Side-chain swaps in a nanobody against monooxygenase YcnE

The target was the bacterial monooxygenase YcnE: MSKITVVAKIVAKEENRELVKTELLKLVASSVKETGCINYNCLQDNDDANTFTMYENWKDAEALTLHAATPHYVAFQTAAKDAIAEFAVNKMTMLA

The starting nanobody, numbered sequentially along its chain, was: QVQLQESGGGLVQAGGSLRLSCAASGREKHFNVMGWYRQAPGKEREFVATIVSDKRTLYADSVKGRFTISRDNAKNTVYLQMNSLKPEDTAVYYCAALHEDFGTKIRNHFNFDFYWGQGTQVTVSS

The predicted pose of the binder on its target:
Amino acid sequence: MSKITVVAKIVAKEENRELVKTELLKLVASSVKETGCINYNCLQDNDDANTFTMYENWKDAEALTLHAATPHYVAFQTAAKDAIAEFAVNKMTMLA
Amino acid sequence: QVQLQESGGGLVQAGGSLRLSCAASGREKHFNVMGWYRQAPGKEREFVATIVSDKRTLYADSVKGRFTISRDNAKNTVYLQMNSLKPEDTAVYYCAALHEDFGTKIRNHFNFDFYWGQGTQVTVSS
Repeated sequence: MSKITVVAKIVAKEENRELVKTELLKLVASSVKETGCINYNCLQDNDDANTFTMYENWKDAEALTLHAATPHYVAFQTAAKDAIAEFAVNKMTMLA
Repeated sequence: QVQLQESGGGLVQAGGSLRLSCAASGREKHFNVMGWYRQAPGKEREFVATIVSDKRTLYADSVKGRFTISRDNAKNTVYLQMNSLKPEDTAVYYCAALHEDFGTKIRNHFNFDFYWGQGTQVTVSS
């Protein structure tokens, strides 16, 4: 019932920036098709090309739980886990 | 410790049916995600189906319409009803469970580790 906003920070290792970017864009393409996905955007920091931000909205908490179990999310983890220097996921409430 | 125990595998002729079960036991047995993966000889482990605690499901395209995943939350058990089986479904089937916590930030920990069962063999003869 309650919508969930996710903001995630992904910092690629310097040598892996293009791999991480490619895999994040593949993840976006699949994730936007999930029934519970409201939006799924990938942003690249203008001052640090190795830093990406994911901005997502989900219909409810269970939709986000299902997202984490999808084959496209697992494929992203497999492809990118050793290529990423920092990873943080923040769940938020949209205030405005 | 958590243990996942599969049962229900076996040998069946093409067109037949099997029902797999996987019961979770141990301290953290209340998983919000449970599912099934399979591995055929010489291939990578592949996704079959997943079910969330509120009963939402996802299926691999290769099994849609033939397989049905379900769960009994009170028994911490997930089931896979496999109908219209084909020789291509021959594999070891692994139960998988994930405990995803929506209230916790995941920082410098990239890992939604699945807990895995030991597998049950399904063999579909032509």

All structures and binding outcomes here were computed predictions, and none was measured experimentally.

Trial 1. The first trial made two swaps in the binder's CDR2, Thr50Met/Leu58Thr. Thr50 had grazed target Leu66 and Ala69, while Leu58 had rested against target Thr70. Predicted binding was weaker, and the starting design remained the running best. The variant could not be placed reliably on the target. Crowding by the longer methionine or loss of leucine's nonpolar contact could have been responsible.

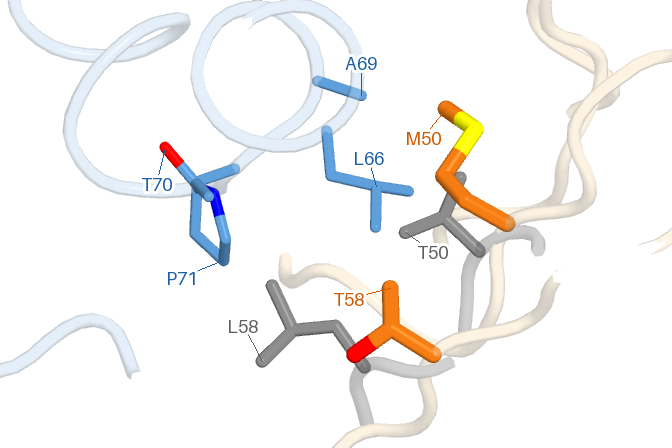
Thr50Met/Leu58Thr near target Leu66, Ala69, Thr70 and Pro71, with old side chains gray, new ones orange and target residues blue. The close-ups each come from a single predicted structure, whose polar contacts are dashed; the description keeps to bonds found in a majority of the models.

Trial 2. Asn108Gly removed the side chain from a CDR3 residue whose backbone had formed a hydrogen bond with the backbone of target Phe87. The swap was predicted to be harmful and was dropped. No dependable model of the complex emerged. Glycine can make the same backbone bond, but its flexibility may have made the loop harder to hold in position.

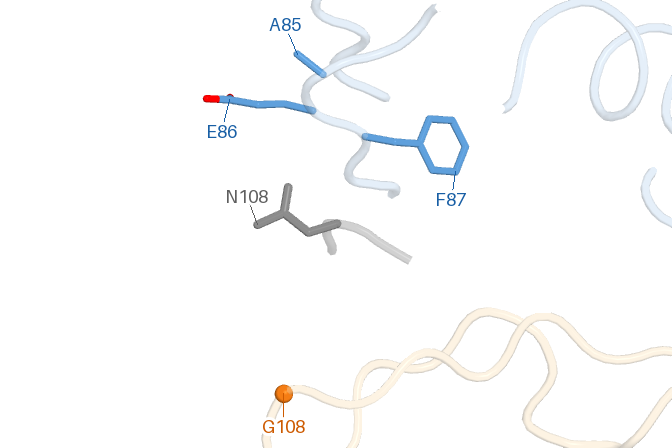
Asn108Gly laid onto the earlier pose, beside target Ala85, Glu86 and Phe87.

Trial 3. In CDR1, Asn32Lys put a long, positively charged side chain where asparagine had lain against target Thr65. Predicted binding was essentially unchanged, and Asn32 stayed. The lysine only brushed Thr65, while binder Leu98 gained contact with target Ala68. Either the original contact mattered little or the new one made up for it.

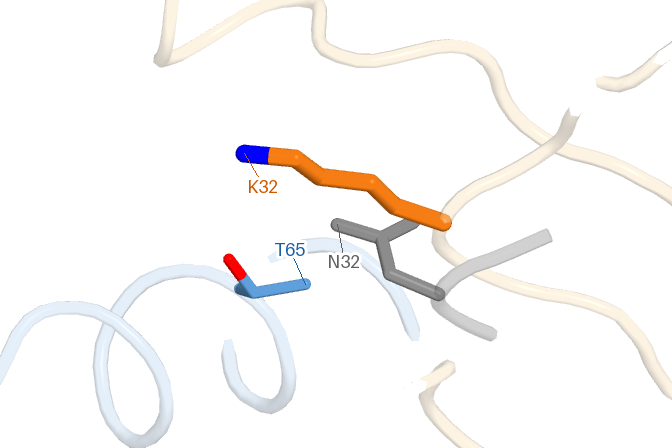
Asn32Lys beside target Thr65.

Trial 4. Ile106Trp enlarged a CDR3 residue that had touched target Phe87 and shared a backbone hydrogen bond with target Val89. The swap was predicted to be harmless but offered no gain, so it was not kept. Tryptophan made only glancing contact with target Ala88 and Val89, and binder Phe112 lost its contact with target Tyr73. This tolerance suggested that the interface did not depend on a close fit at position 106.

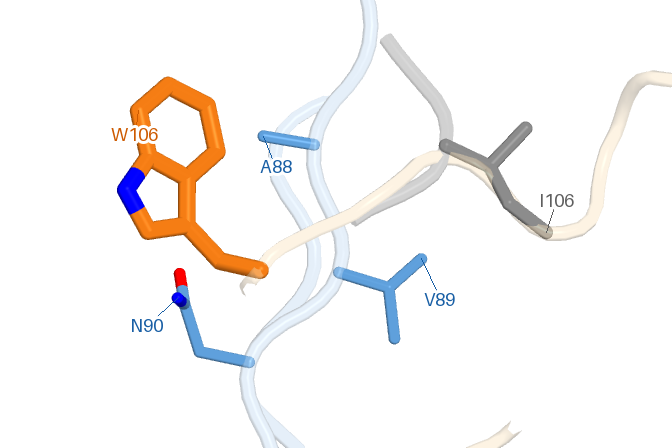
Ile106Trp near target Ala88, Val89 and Asn90, with the old binder laid onto the new pose.

Trial 5. Leu58Asn replaced the CDR2 leucine that lay against target Thr70 with a polar residue of similar size. Predicted binding weakened, so leucine was retained. The variant's position on the target was uncertain. Since the swap changed polarity more than bulk, the site probably preferred a nonpolar side chain, a reading that also fitted the threonine in trial 1.

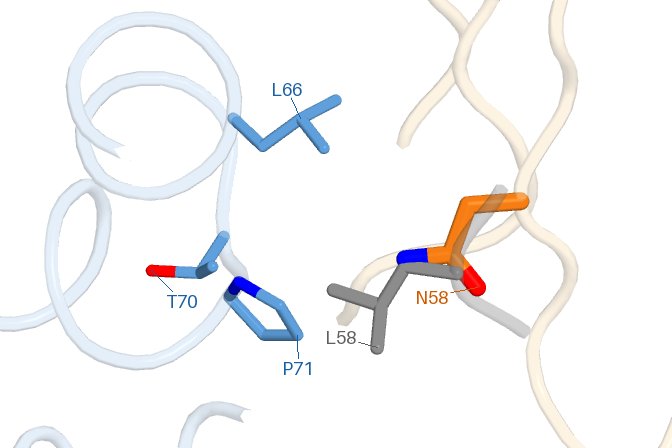
Leu58Asn near target Leu66, Thr70 and Pro71.

Trial 6. Three CDR3 swaps came together in Phe102Met/Ile106Leu/His109Ala. Phe102 had contacted target Leu64 and Lys91, with a hydrogen bond from its backbone to the latter. Ile106 had engaged target Phe87 and Val89, and His109 had skimmed Phe87. The combination was predicted to be harmful and was set aside. It gave no trustworthy bound structure. Losing the broad aromatic face at 102 was a plausible cause, though that swap was not tested alone.

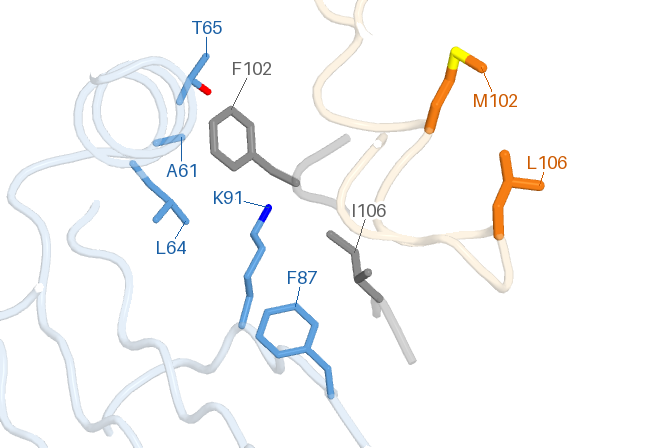
Phe102Met/Ile106Leu laid onto the earlier pose, near target Leu64, Phe87 and Lys91.

Trial 7. Leu98Lys changed a residue near the start of CDR3 that had only just reached target Ala68. Predicted binding was stronger, and this variant became the running best. Lys98 formed a hydrogen bond to the backbone of Ala68. Elsewhere, binder Phe102 lost its backbone bond to target Lys91, and binder Phe112 lost contact with target Tyr73. Lysine's reach and terminal amine suit a backbone carbonyl, and that new bond apparently outweighed the losses.

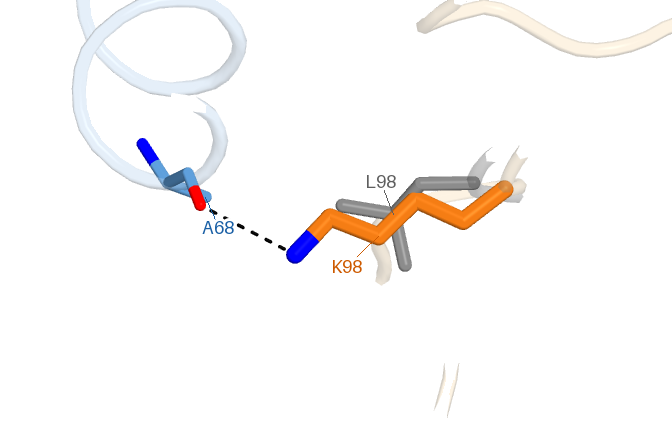
Leu98Lys beside target Ala68.

Trial 8. Asn32Tyr/Asp101Gln/Ile106Leu altered CDR1 and CDR3 together. In the running best, Asn32 had leaned on target Thr65, while Asp101 and Ile106 had made faint contact with target Lys91 and Phe87, respectively. Predicted binding was far weaker, and none of the swaps was kept. Without a reliable complex, contacts could not explain the drop. A bulky ring at 32 and the loss of negative charge at 101 were both candidates.

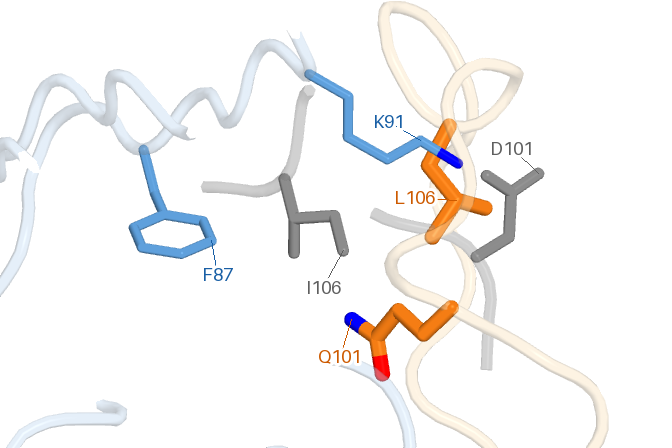
Asp101Gln/Ile106Leu laid onto the earlier pose, near target Phe87 and Lys91.

Trial 9. Ile106Thr introduced a smaller, more polar side chain where isoleucine had lightly touched target Phe87. The swap was predicted to be neutral, leaving the running best as it was. Threonine held no consistent contact with the target, while binder Phe110 gained one with target Lys81. Again, the side chain at 106 appeared to contribute little.

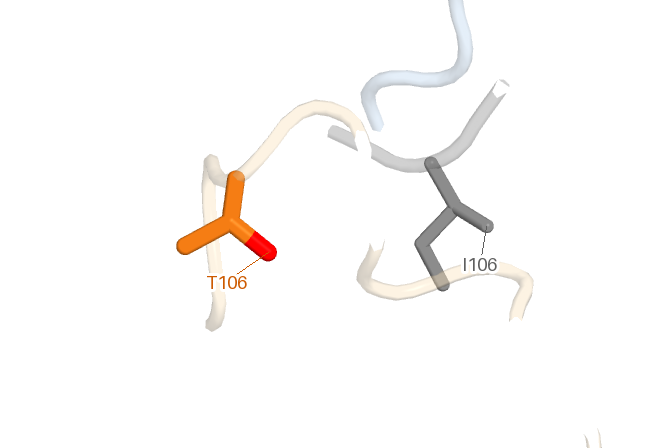
Ile106Thr with the old binder laid onto the new pose and no target residue close enough to draw.

Trial 10. Arg56Ser/Glu100Asp/Phe114Ile made three side chains smaller. In CDR2, Arg56 had formed a salt bridge with target Asp60 and lain against target Glu62. In CDR3, Glu100 had contacted target Ala68, and Phe114 had grazed target Val74. Together the swaps were predicted to be helpful, and all three entered the running best. Ser56 hydrogen-bonded to Glu62 and touched target Leu66, Asp100 hydrogen-bonded to target Thr65, and Ile114 nestled against target Val74 and Gln77. Binder Lys98 and Asp101 gained hydrogen bonds to target Gln77 and Tyr73, respectively. Binder Asp54 no longer pressed against the like-charged Glu62, although binder Phe102 lost its packing against target Lys91. The smaller side chains may have let the loops settle better, but no single swap could be credited.

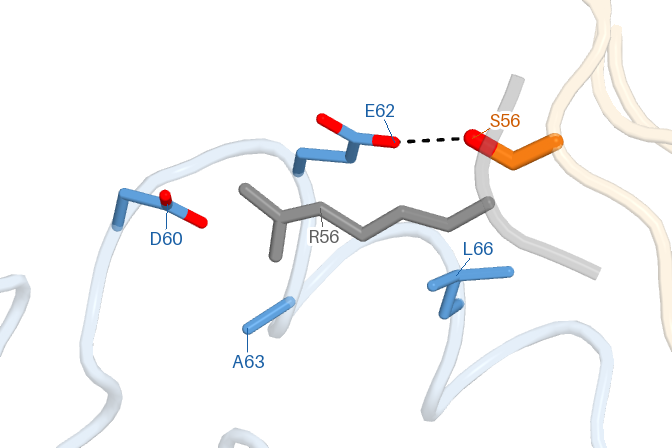
Arg56Ser near target Asp60, Glu62, Ala63 and Leu66.

Trial 11. Gly103Trp/Phe112Leu/Ile114Gly redistributed bulk along CDR3. Gly103 had brushed target Lys91, Phe112 had sat among target Phe76, Gln77, Ile84 and Phe87, and Ile114 had met target Val74 and Gln77. The set was predicted to be very harmful and was discarded. No credible binding arrangement was found. Trimming two nonpolar contacts could explain this, as could forcing tryptophan into a glycine's place.

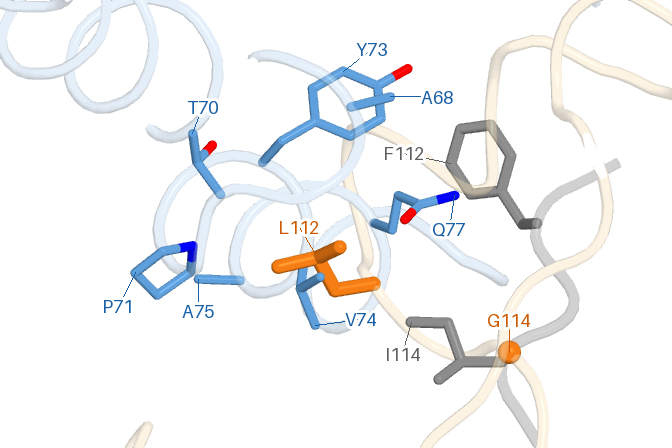
Phe112Leu/Ile114Gly laid onto the earlier pose, with target residues including Tyr73, Val74 and Gln77.

Trial 12. Phe112Tyr added a hydroxyl to the binder ring lodged among target Phe76, Gln77, Ile84 and Phe87. Predicted binding stayed about the same, and phenylalanine was retained. Tyrosine kept only a slight contact with Gln77, while binder Phe110 picked up Phe76. The hydroxyl may have been a poor match for this largely nonpolar patch, with the neighboring ring compensating.

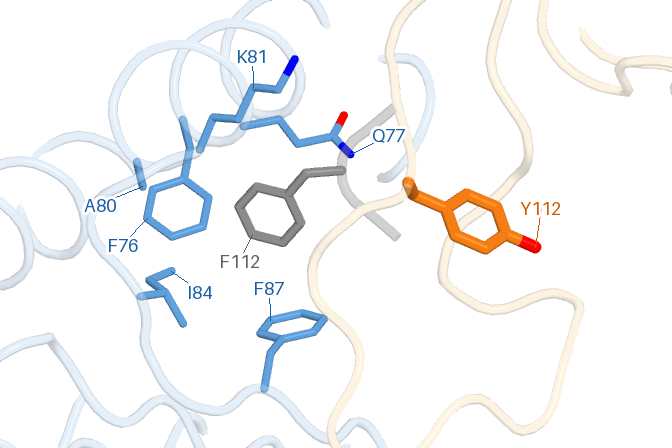
Phe112Tyr near target Phe76, Gln77, Ile84 and Phe87.

Trial 13. Lys98Met/Ile106Thr changed two hydrogen-bonding residues in CDR3. Lys98 had bonded to target Gln77 and the backbone of target Ala68, and Ile106 had paired backbone to backbone with target Val89. Weaker predicted binding ruled the pair out. Met98 rested on target Ala69, Thr106 skimmed target Ala88 and Val89, and binder Asp101 lost its bonds to target Tyr73 and Gln77. Because Ile106Thr had been neutral in an earlier design, the likelier cause was loss of the lysine amine, which may have organized a small polar network.

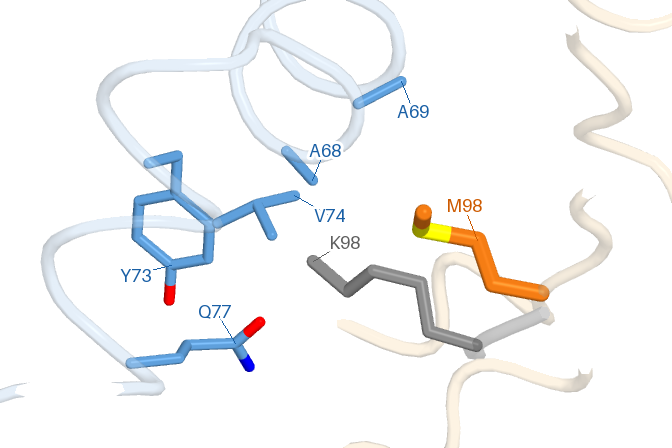
Lys98Met near target Ala68, Ala69, Tyr73 and Gln77.

Trial 14. Asp101Gln/Ile114Phe removed a charge from CDR3 and restored the original ring at 114. Asp101 had hydrogen-bonded to target Tyr73 and Gln77, and Ile114 had contacted target Val74 and Gln77. Predicted binding was much weaker, so the running best stood. Gln101 touched target Ala68 and kept the bond to Tyr73 but not to Gln77, while Phe114 reached only Val74. Binder Phe112 lost target Phe76 and Gln77, and binder Thr50 lost target Ala69. The larger residues probably disturbed the fit around Gln77. Asp101Gln had also been part of the steep drop in trial 8, which cast suspicion on it without isolating it.

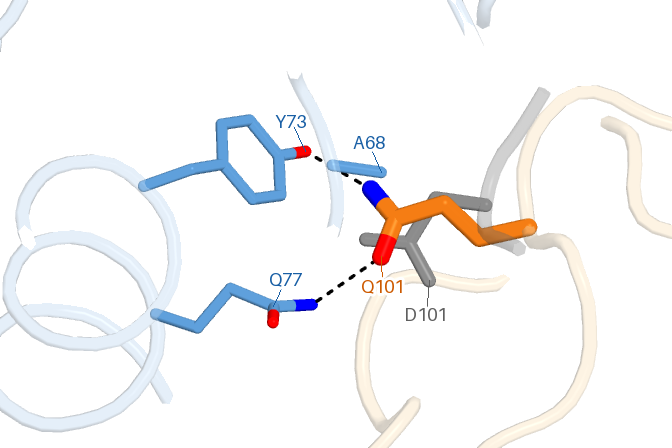
Asp101Gln near target Ala68, Tyr73 and Gln77.

Trial 15. Leu58Ile/Arg107Thr paired a CDR2 swap with one in CDR3. Leu58 had lain against target Leu66 and Thr70, and Arg107 had scarcely reached target Ala88. The pair was predicted to be helpful and was carried forward. Ile58 kept both contacts and added target Ala69, whereas Thr107 had no lasting target partner. Binder Asp113 gained a salt bridge with target Lys81, and binder Ile114 lost contact with target Gln77. Isoleucine may have offered a better shape while staying nonpolar, though removing the arginine could also have contributed.

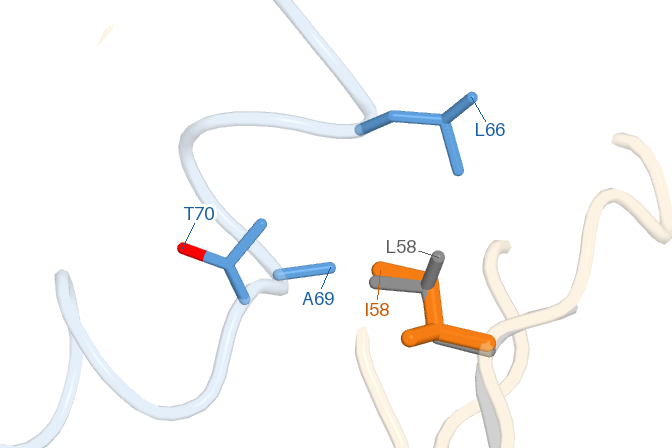
Leu58Ile beside target Leu66, Ala69 and Thr70.

Trial 16. Asp54Ser replaced a CDR2 aspartate that, in the running best, lay close to the negatively charged target Glu62. Predicted binding grew stronger, and the swap joined the running best. Ser54 formed a hydrogen bond with Glu62. The small, neutral hydroxyl most likely turned a repulsion between two carboxylates into a favorable contact.

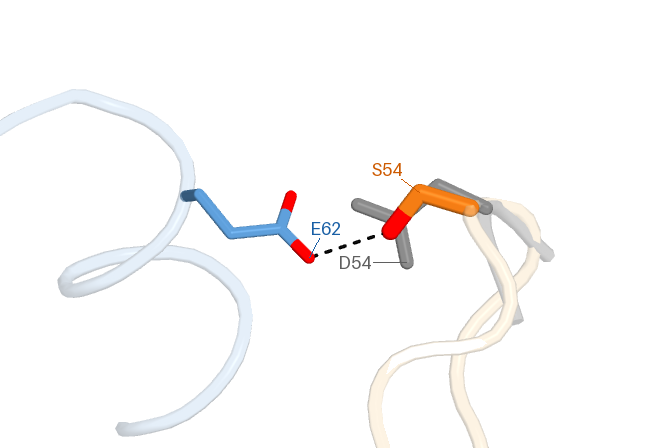
Asp54Ser beside target Glu62.

Trial 17. Ile106His placed a polar ring at the CDR3 position that by then rested against target Asn90. The swap was predicted to make no real difference and was not adopted. Histidine only grazed target Val89. As with tryptophan and threonine, the result suggested that this position was permissive.

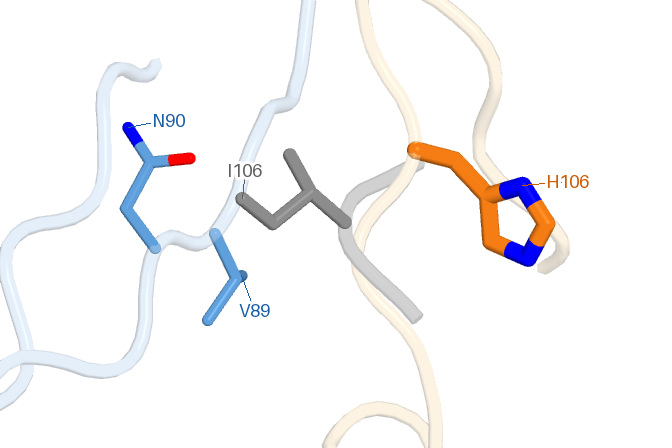
Ile106His near target Val89 and Asn90.

The best design overall came from trial 16 and carried Asp54Ser/Arg56Ser/Leu58Ile/Leu98Lys/Glu100Asp/Arg107Thr/Phe114Ile. Its predicted binding was far stronger than that of the starting nanobody, and its interface was modelled with confidence.

Its sequence was: QVQLQESGGGLVQAGGSLRLSCAASGREKHFNVMGWYRQAPGKEREFVATIVSSKSTIYADSVKGRFTISRDNAKNTVYLQMNSLKPEDTAVYYCAAKHDDFGTKITNHFNFDIYWGQGTQVTVSS

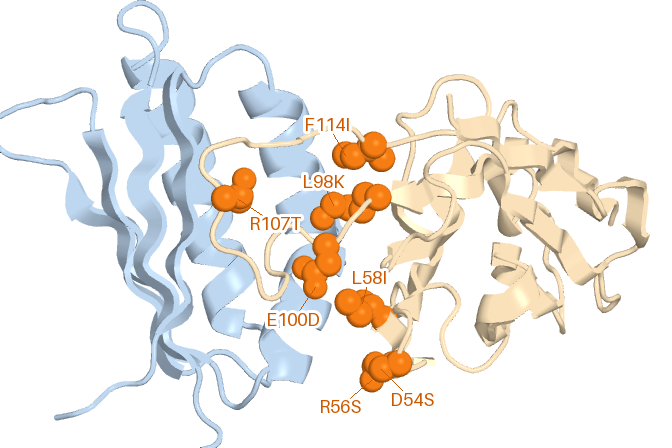
The whole final complex, with the target pale blue, the binder pale orange and side chains that differ from the start as orange spheres.

Against this target, the predictions favored small, neutral hydrogen-bond donors facing target Glu62, supplied by binder Ser54 and Ser56. Next to them, the target surface from Thr65 to Pro71 was met by binder Val33, Phe47, Thr50, Val52 and Ile58, with a nonpolar side chain preferred at 58. In CDR3, the predictions favored a long donor, Lys98, reaching target Gln77 and the Ala68 backbone, alongside a short acceptor, Asp101, also bonded to Gln77. Of the retained swaps, only Leu98Lys and Asp54Ser were tested alone, so the others were supported only as groups.

Aromatic residues carried much of the remaining modelled interface. Binder Phe102 lay against target Leu64, His67, Ala68, Tyr73 and Val89, binder Phe110 against target Glu86 and Phe87, and binder Phe112 in the patch around target Phe76, Ile84 and Phe87. Binder Ile114 covered target Val74, and binder Asp113 paired with target Lys81. Binder position 106 accepted varied side chains without gain. The predictions argued against a negative charge at binder position 54, a polar residue at 58 and glycine at 108. With less certainty about the individual swaps, they also disfavored combinations that removed the amine at 98, the carboxylate at 101, or nonpolar bulk at 102, 112 and 114.